Nanobody design against a bacterial DUF3168 domain-containing protein

The surface covered by this nanobody, on a bacterial DUF3168 domain-containing protein, was mostly helical, with neighbouring strand residues and a little loop. All structures and changes in binding described here were computed, and none was measured.

Target sequence: MLPPVYQTIQSPELSAIVGDKIGRHGSIEQGTQAPYVTWSLVSGQPYDQLSGTPPSDFMPTQIDSWSMDDAQVEVMASTIRTSLDAARICNRIVINQREPDTKLYRIGIEADFITHR

Starting nanobody sequence: EVQLVESGGRLVRTGGSLRLSCAASGFTFSRYAMGWFRQAPGKEREVVAAIKSNYSYTWHADFVKGRFTISRDNAKNTVYLQMNSLKPEDTAVYYCAAVNLGFGSGSDWKKYWGQGTQVTVSS

Predicted structure:
């Protein structure tokens, strides 16, 4: 089961910026105009290697905000962090940079989703 | 005690100008990004403009670009919104917000809201 990222981070404030452009990385079409939000499961899964069957799945997730505008991307990230905190999901900024190829500003949030089976 | 106090909202005619102010206290103002938001009756709150803590970068929503300008004065702990060429559609309660986004640990990030100031633009 994938973590419920869209359901957790969608908000009126975020939608006013990105509309419906919130999607799993790879599902957002190339050439989509910024601003938009992408997410992916964090690769390298040492936690999956623990013994036993846990009662829930730990699915650390990276949520990236993308914009041509440095101030806008900060608003997007703060809006997402507000939603994650309201859902009581631990989160942290792990990326804050401008991509040299696309010139997009990127803020990446790592969030600790736990899903119950 | 953190406070953000907006002022300057009033009734103006279409085509007029206003300057909103937001005085901040109770936190280290220069570490915070500032933003202006608005909410019209029956509508969702929307971001109008933002300015980063280091001054250098501002952003304005397309519906106000060319008409509104955000600025800040860190010596006075104040953020401003200069509003020109006002339209009836700009009628709303305007809120300022302060954000320190943090880096690494989630415990460093903060977001605060003011109480709002009413702007009314008559036709």
């Amino acid at each position: 089961m994938l973590p419920p990222v869209y359901q957790t981070i969608q908000s009126p404030e975020l939608s006013a910026i990105v509309g419906d452009k919130i999607g799993r990385h790879g599902s957002i079409e190339q050439g989509t105009q910024a601003p938009y939000v992408t997410w992916s499961l964090v690769s390298g899964q040492p936690y999956d290697q623990l013994s036993g069957t846990p009662p829930s799945d730990f699915m650390p997730t990276q949520i990236d905000s993308w914009s041509m505008d440095d101030a806008q991307v900060e608003v997007m990230a703060s809006t997402i962090r507000t939603s994650l905190d309201a859902a009581r999901i631990c989160n942290r900024i792990v990326i804050n940079q401008r991509e040299p190829d696309t010139k997009l500003y990127r803020i990446g949030i790592e969030a600790d989703f736990i899903t119950h089976r | 005690e953190v406070q953000l106090v907006e002022s300057g909202g009033r009734l103006v005619r279409t085509g007029g100008s206003l300057r909103l102010s937001c005085a901040a206290s109770g936190f280290t103002f220069s570490r915070y990004a500032m933003g202006w938001f608005r909410q019209a009756p029956g509508k969702e709150r929307e971001v109008v403009a933002a300015i980063k803590s280091n001054y250098s970068y501002t952003w304005h929503a397309d519906f106000v670009k060319g008409r509104f300008t955000i600025s800040r004065d860190n010596a006075k702990n104040t953020v401003y919104l200069q509003m020109n060429s006002l339209k009836p559609e700009d009628t709303a309660v305007y809120y300022c917000a302060a954000v320190n986004l943090g880096f690494g640990s989630g415990s460093d990030w903060k977001k605060y809201w003011g109480q709002g100031t009413q702007v009314t633009v008559s036709s």

Residues were numbered sequentially along each chain, without an antibody scheme. Each candidate was compared with the reference, meaning the best design up to that point. The first reference was the starting nanobody, which could not be placed reliably on the target, so its residues had no assignable contacts.

The first candidate changed Lys52 to His in CDR2, the nanobody's second binding loop. Following this swap, predicted binding to the target was reduced. A long, positive side chain had become a shorter, mostly neutral ring, but the placement stayed too uncertain to show why that mattered.

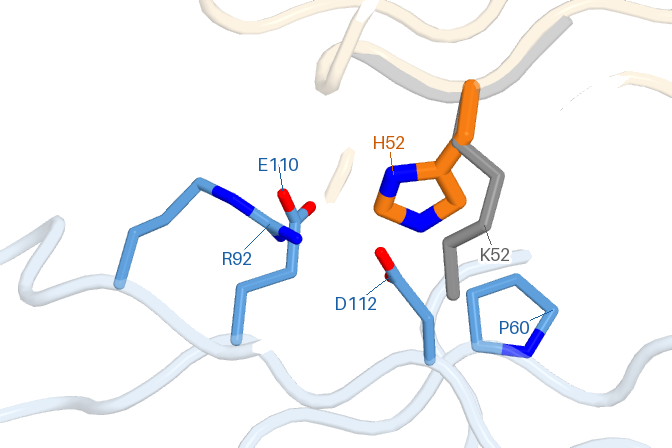
Lys52 to His, with the old binder overlaid on the new pose, showing the old side chain in gray, the new in orange and target Pro60, Arg92, Glu110 and Asp112 in blue. These views use one predicted model apiece and draw its polar contacts as dashes; the text follows the consensus of the predictions, so the two can differ.

The next candidate paired Tyr57 to Gly in CDR2 with Leu101 to Gln in CDR3. Its affinity was estimated to be lower than that of the reference. No dependable binding geometry emerged, and the effects of the two swaps could not be separated.

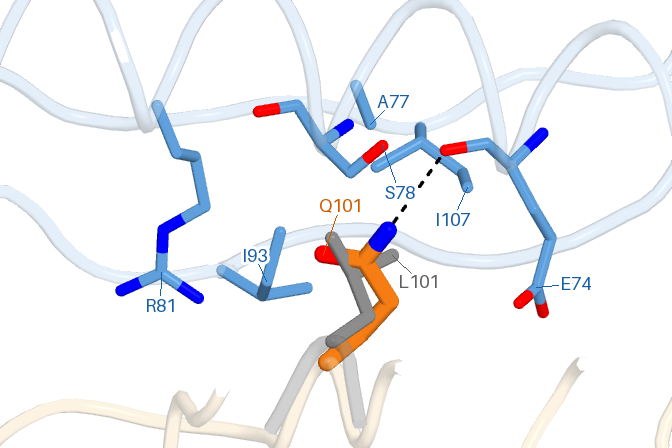
Leu101 to Gln, with target Glu74, Ala77, Ser78, Arg81, Ile93 and Ile107.

Gly102 to Tyr put a large ring into CDR3. It seemed from the prediction that this left affinity lower. Glycine permits backbone shapes that other residues resist, so the loop may have been strained, though there were no trustworthy contacts to consult.

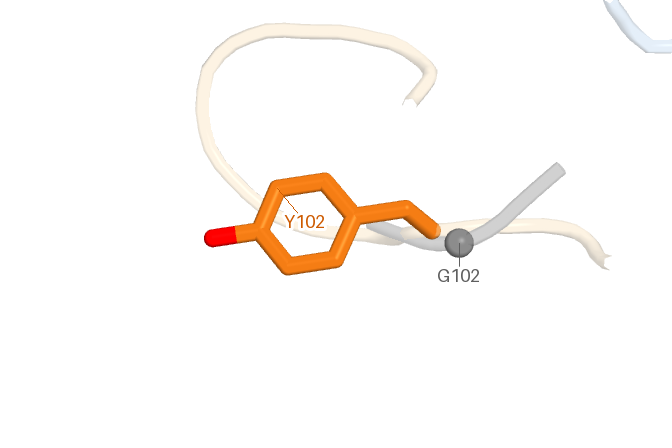
Gly102 to Tyr, with the old binder overlaid on the new pose and no target residue near enough to draw.

Leu101 to Arg replaced a hydrophobic CDR3 side chain with a charged one. Following the swap, modelled binding was reduced. The nanobody's position remained unresolved, and so did the cause.

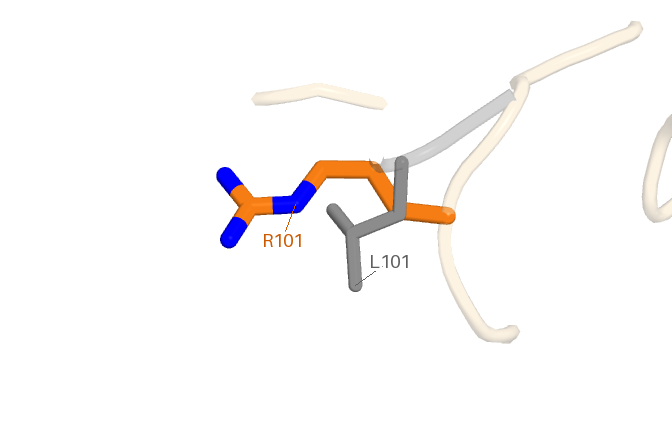
Leu101 to Arg, with the old binder overlaid on the new pose and no target residue within drawing range.

Lys111 to Leu made the opposite kind of exchange further along CDR3. This variant's affinity was estimated to be below that of the reference. Again no reliable interface was available to explain it, and the starting design stayed the reference.

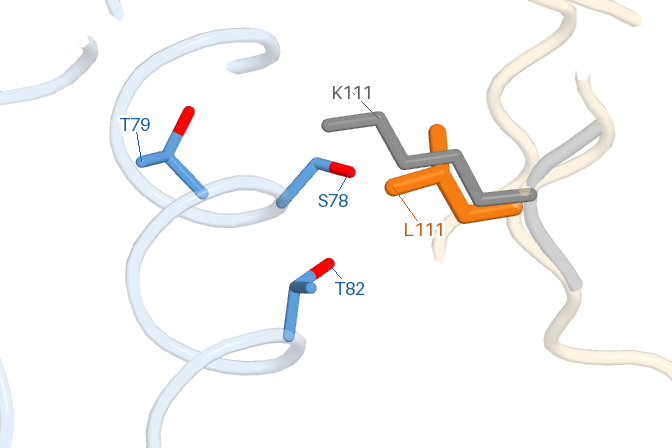
Lys111 to Leu, with target Ser78, Thr79 and Thr82.

Tyr57 to Ser kept a hydroxyl in CDR2 but removed the aromatic ring. It appeared that this left predicted affinity far higher. The nanobody now took a definite position, with Ser57 just grazing target Asp70 and Ala71. So light a contact suggested that the benefit came from removing bulk. Glycine had removed the ring too, but its companion swap at 101 could have masked any gain. The Ser57 design became the reference.

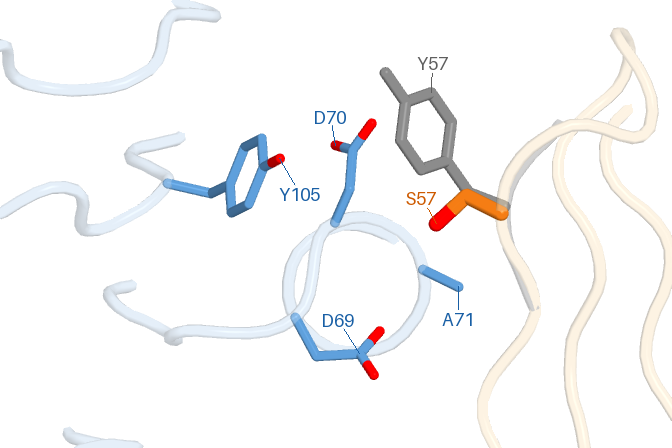
Tyr57 to Ser, with target Asp69, Asp70, Ala71 and Tyr105.

Gly102 to Tyr was tried again on this new background, where the glycine lightly brushed target Arg81 and Ile93. Following the swap, predicted binding was greatly reduced. The nanobody lost its defined placement, perhaps because the loop could not accommodate a ring so close to the target.

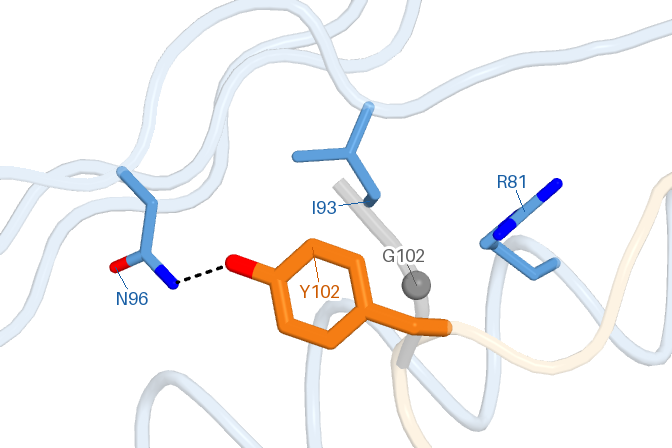
Gly102 to Tyr, with target Arg81, Ile93 and Asn96.

Leu101 to Ile and Gly104 to Ala came together in CDR3. Leu101 lay against target Glu74, Ala77 and Ser78 and made a backbone hydrogen bond to Arg81, while Gly104 bonded backbone to backbone with target Ile93. The variant's affinity was estimated to be close to that of the reference, which was retained. Both hydrogen bonds survived, and Ile101 touched target Glu74, Ser78 and Ile107. These modest swaps were probably tolerated because they preserved the backbone bonds and similar packing.

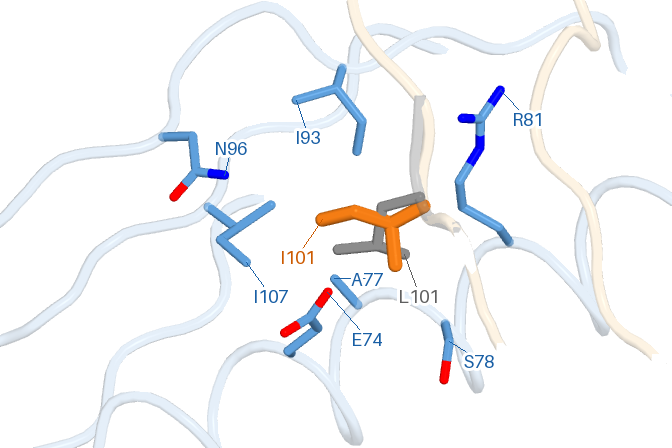
Leu101 to Ile, with target Glu74, Ala77, Ser78, Arg81, Ile93, Asn96 and Ile107.

Phe103 to Pro altered a CDR3 residue that rested on target Ile93, Val94 and Asn96. It seemed that this left computed affinity far lower. Proline made no lasting contact with the target. Losing the aromatic surface was a likely cause, and proline's constrained backbone may also have distorted the loop.

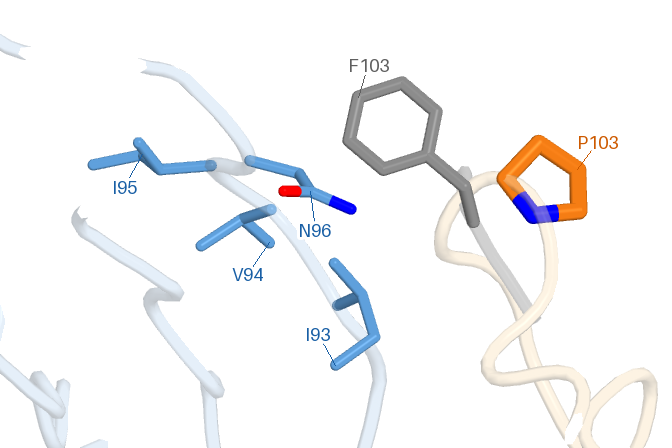
Phe103 to Pro, with target Ile93, Val94, Ile95 and Asn96.

Val99 to Ile added one carbon to a CDR3 side chain that sat against target Ser78. Following this swap, predicted binding was enhanced. Ile99 kept the same partner, and the differences lay elsewhere. Binder Phe37 met target Val75, binder Ala50 met target Ala71, and binder Lys111 gained a hydrogen bond to target Ser78. Meanwhile, binder Trp59 and Phe103 lost their respective contacts with target Ala71 and Asn96. The larger side chain may have adjusted how the nanobody sat on the helix. Ile99 joined Ser57 in the reference.

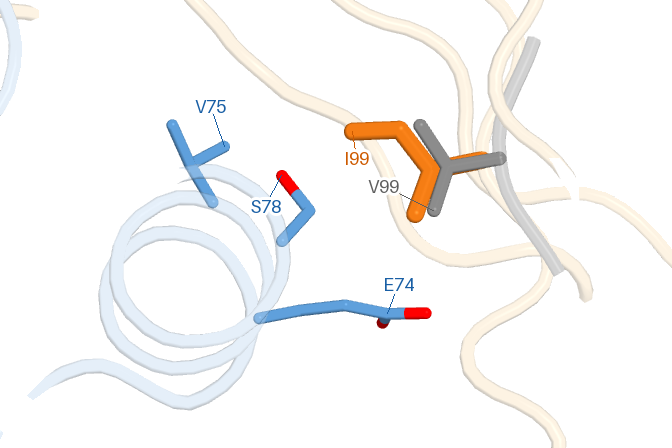
Val99 to Ile, with target Glu74, Val75 and Ser78.

Lys111 to Met changed the residue that now both leaned on target Ser78 and hydrogen-bonded to it. The variant's affinity was estimated to be far lower than that of the reference. Methionine only skimmed target Ser78 and Thr82. Binder Leu101 lost target Ile107, although binder Phe103 regained target Asn96. Since methionine is also long and flexible, the result pointed to a role for lysine's charged amino group.

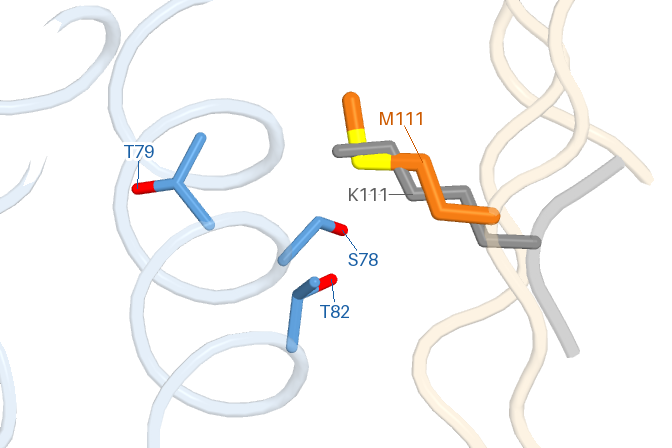
Lys111 to Met, with target Ser78, Thr79 and Thr82.

Lys111 to Tyr offered target Ser78 a ring and a hydroxyl in place of the same lysine. It appeared that this left predicted affinity much lower. The complex no longer had a dependable arrangement, so either the added bulk or the missing charge could have been responsible.

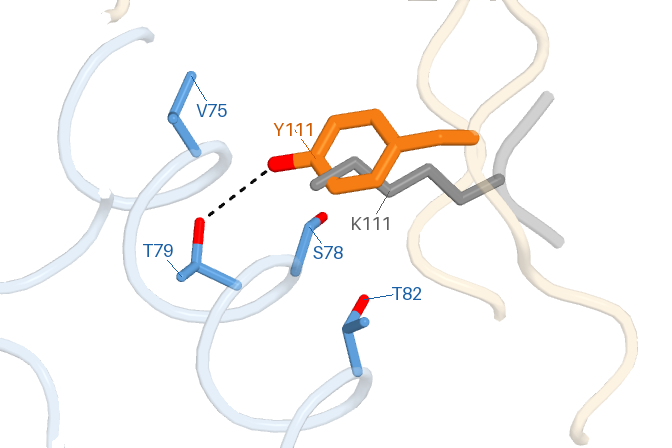
Lys111 to Tyr, with target Val75, Ser78, Thr79 and Thr82.

Gly102 to Met added a flexible side chain where the reference made only faint contact with target Ile93. Following the swap, modelled binding was sharply reduced. The nanobody shifted, leaving Met102 at the fringe of target Ser78, Thr82 and Asp85. Binder Trp59 picked up target Ile17, Ala71 and Val75, while binder Val47, Ala50 and Phe37 lost those respective partners. Together with the tyrosine results, this suggested that position 102 had no room for a large side chain.

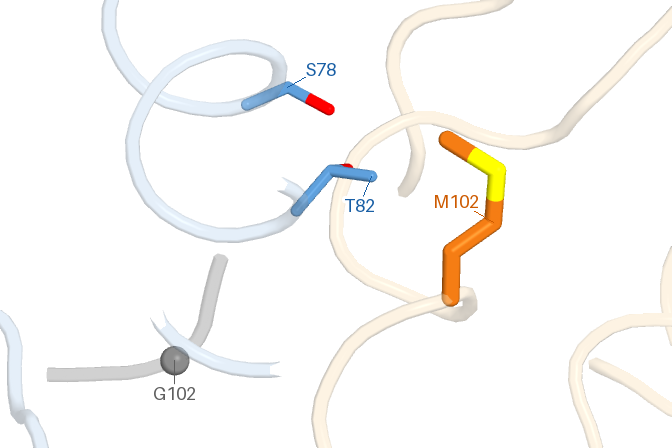
Gly102 to Met, with the old binder overlaid on the new pose, beside target Ser78 and Thr82.

Tyr55 to Gly and Thr58 to Ala were combined in CDR2. Tyr55 had no persistent partner, and Thr58 only brushed target Asp69 and Ala71. This variant's affinity was estimated to be higher than that of the reference. Gly55 likewise lacked a partner and Ala58 kept the same light touches, while binder Phe37 and Lys111 lost their packing against target Val75 and Ser78, respectively. The contacts did not explain the gain, and neither swap could be credited alone. Both were carried into the reference.

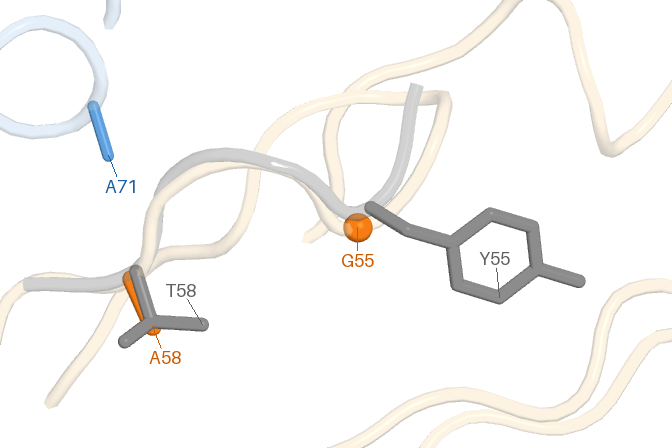
Tyr55 to Gly and Thr58 to Ala, with target Ala71.

Ala58 to Lys was then paired with Trp59 to Ser. In CDR2, Ala58 grazed target Asp69 and Ala71, while Trp59 lay against target Asp69 and Gln72. It seemed that the pair left predicted affinity lower. Lys58 scarcely reached target Ala71, and Ser59 contacted target Asp69, Ala71 and Gln72. Serine probably buried less surface than tryptophan despite its extra neighbour, but the lysine could equally have been at fault.

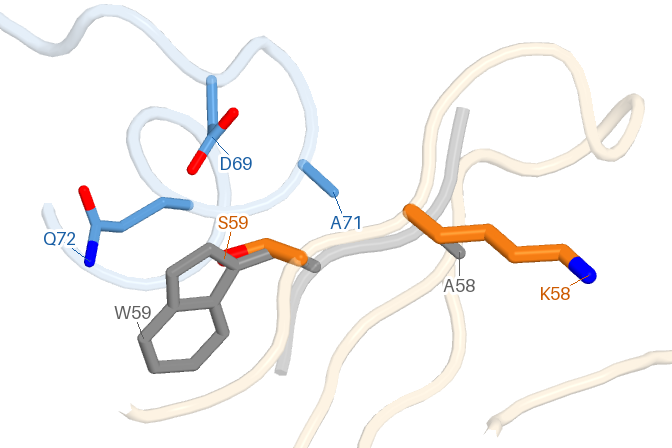
Ala58 to Lys and Trp59 to Ser, with target Asp69, Ala71 and Gln72.

Lys111 to Asn put a short, neutral amide where lysine hydrogen-bonded to target Ser78. Following this swap, predicted binding was greatly reduced. Asparagine still made that bond, but binder Ile99 lost target Ser78 and binder Leu101 lost target Ile93 and Ile107, while binder Trp59 gained target Ile17. The hydrogen bond alone was apparently insufficient. Leucine, methionine, tyrosine and asparagine all lacked lysine's positive charge, which may have suited this rather acidic surface, although no salt bridge from Lys111 was seen.

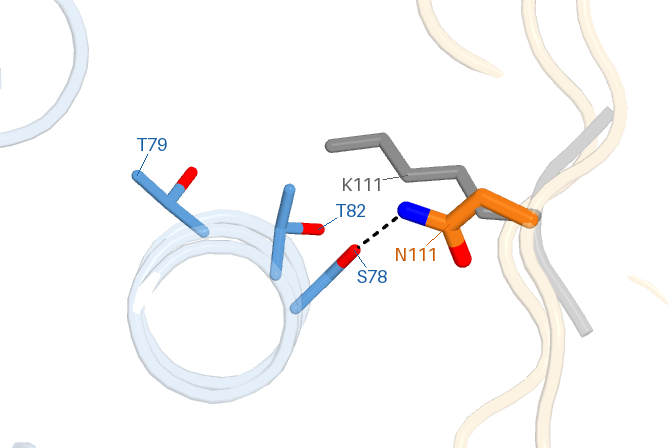
Lys111 to Asn, with target Ser78, Thr79 and Thr82.

The best design of the series carried Tyr55 to Gly, Tyr57 to Ser, Thr58 to Ala and Val99 to Ile. It had a confidently modelled interface and was predicted to bind far better than the start.

Final nanobody sequence: EVQLVESGGRLVRTGGSLRLSCAASGFTFSRYAMGWFRQAPGKEREVVAAIKSNGSSAWHADFVKGRFTISRDNAKNTVYLQMNSLKPEDTAVYYCAAINLGFGSGSDWKKYWGQGTQVTVSS

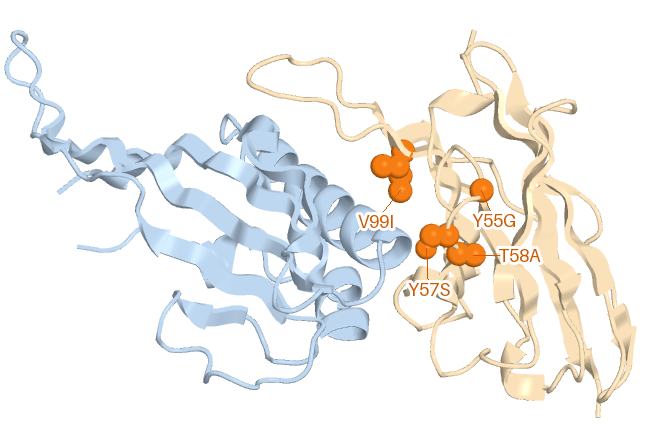
The whole final complex, with the target in pale blue, the binder in pale orange and side chains that differ from the start as orange spheres.

The predictions favored a CDR3 that spanned the target's helix and strand residues. Binder Ile99 rested on target Ser78, and binder Leu101 covered target Glu74, Ala77, Ser78, Ile93 and Ile107, so branched hydrophobic side chains suited both positions. Backbone hydrogen bonds tied binder Leu101 to target Arg81 and binder Gly104 to target Ile93, and binder Lys111 bonded to target Ser78. Binder Trp109, which was never varied, lay across target Ser78, Arg81, Thr82 and Asp85 and hydrogen-bonded to that aspartate.

In CDR2, Lys52 formed salt bridges with target Asp70 and Glu74, Ala50 met target Ala71, and Trp59 covered target Asp69 and Gln72. The nanobody's framework added contacts that no swap tested: Glu44 against target Pro12, Arg45 in a salt bridge with target Glu13, and Val47 against target Ile17 and Val75.

Overall, the predictions favored a binder with lysine at 52 and 111, serine at 57, isoleucine at 99, leucine or a similar residue at 101, glycine at 102 and phenylalanine at 103, along with small residues at 55 and 58 as a pair. They disfavored tyrosine at 57, arginine at 101, bulk at 102, proline at 103, lysine at 58 combined with serine at 59, and every neutral replacement tried at 111.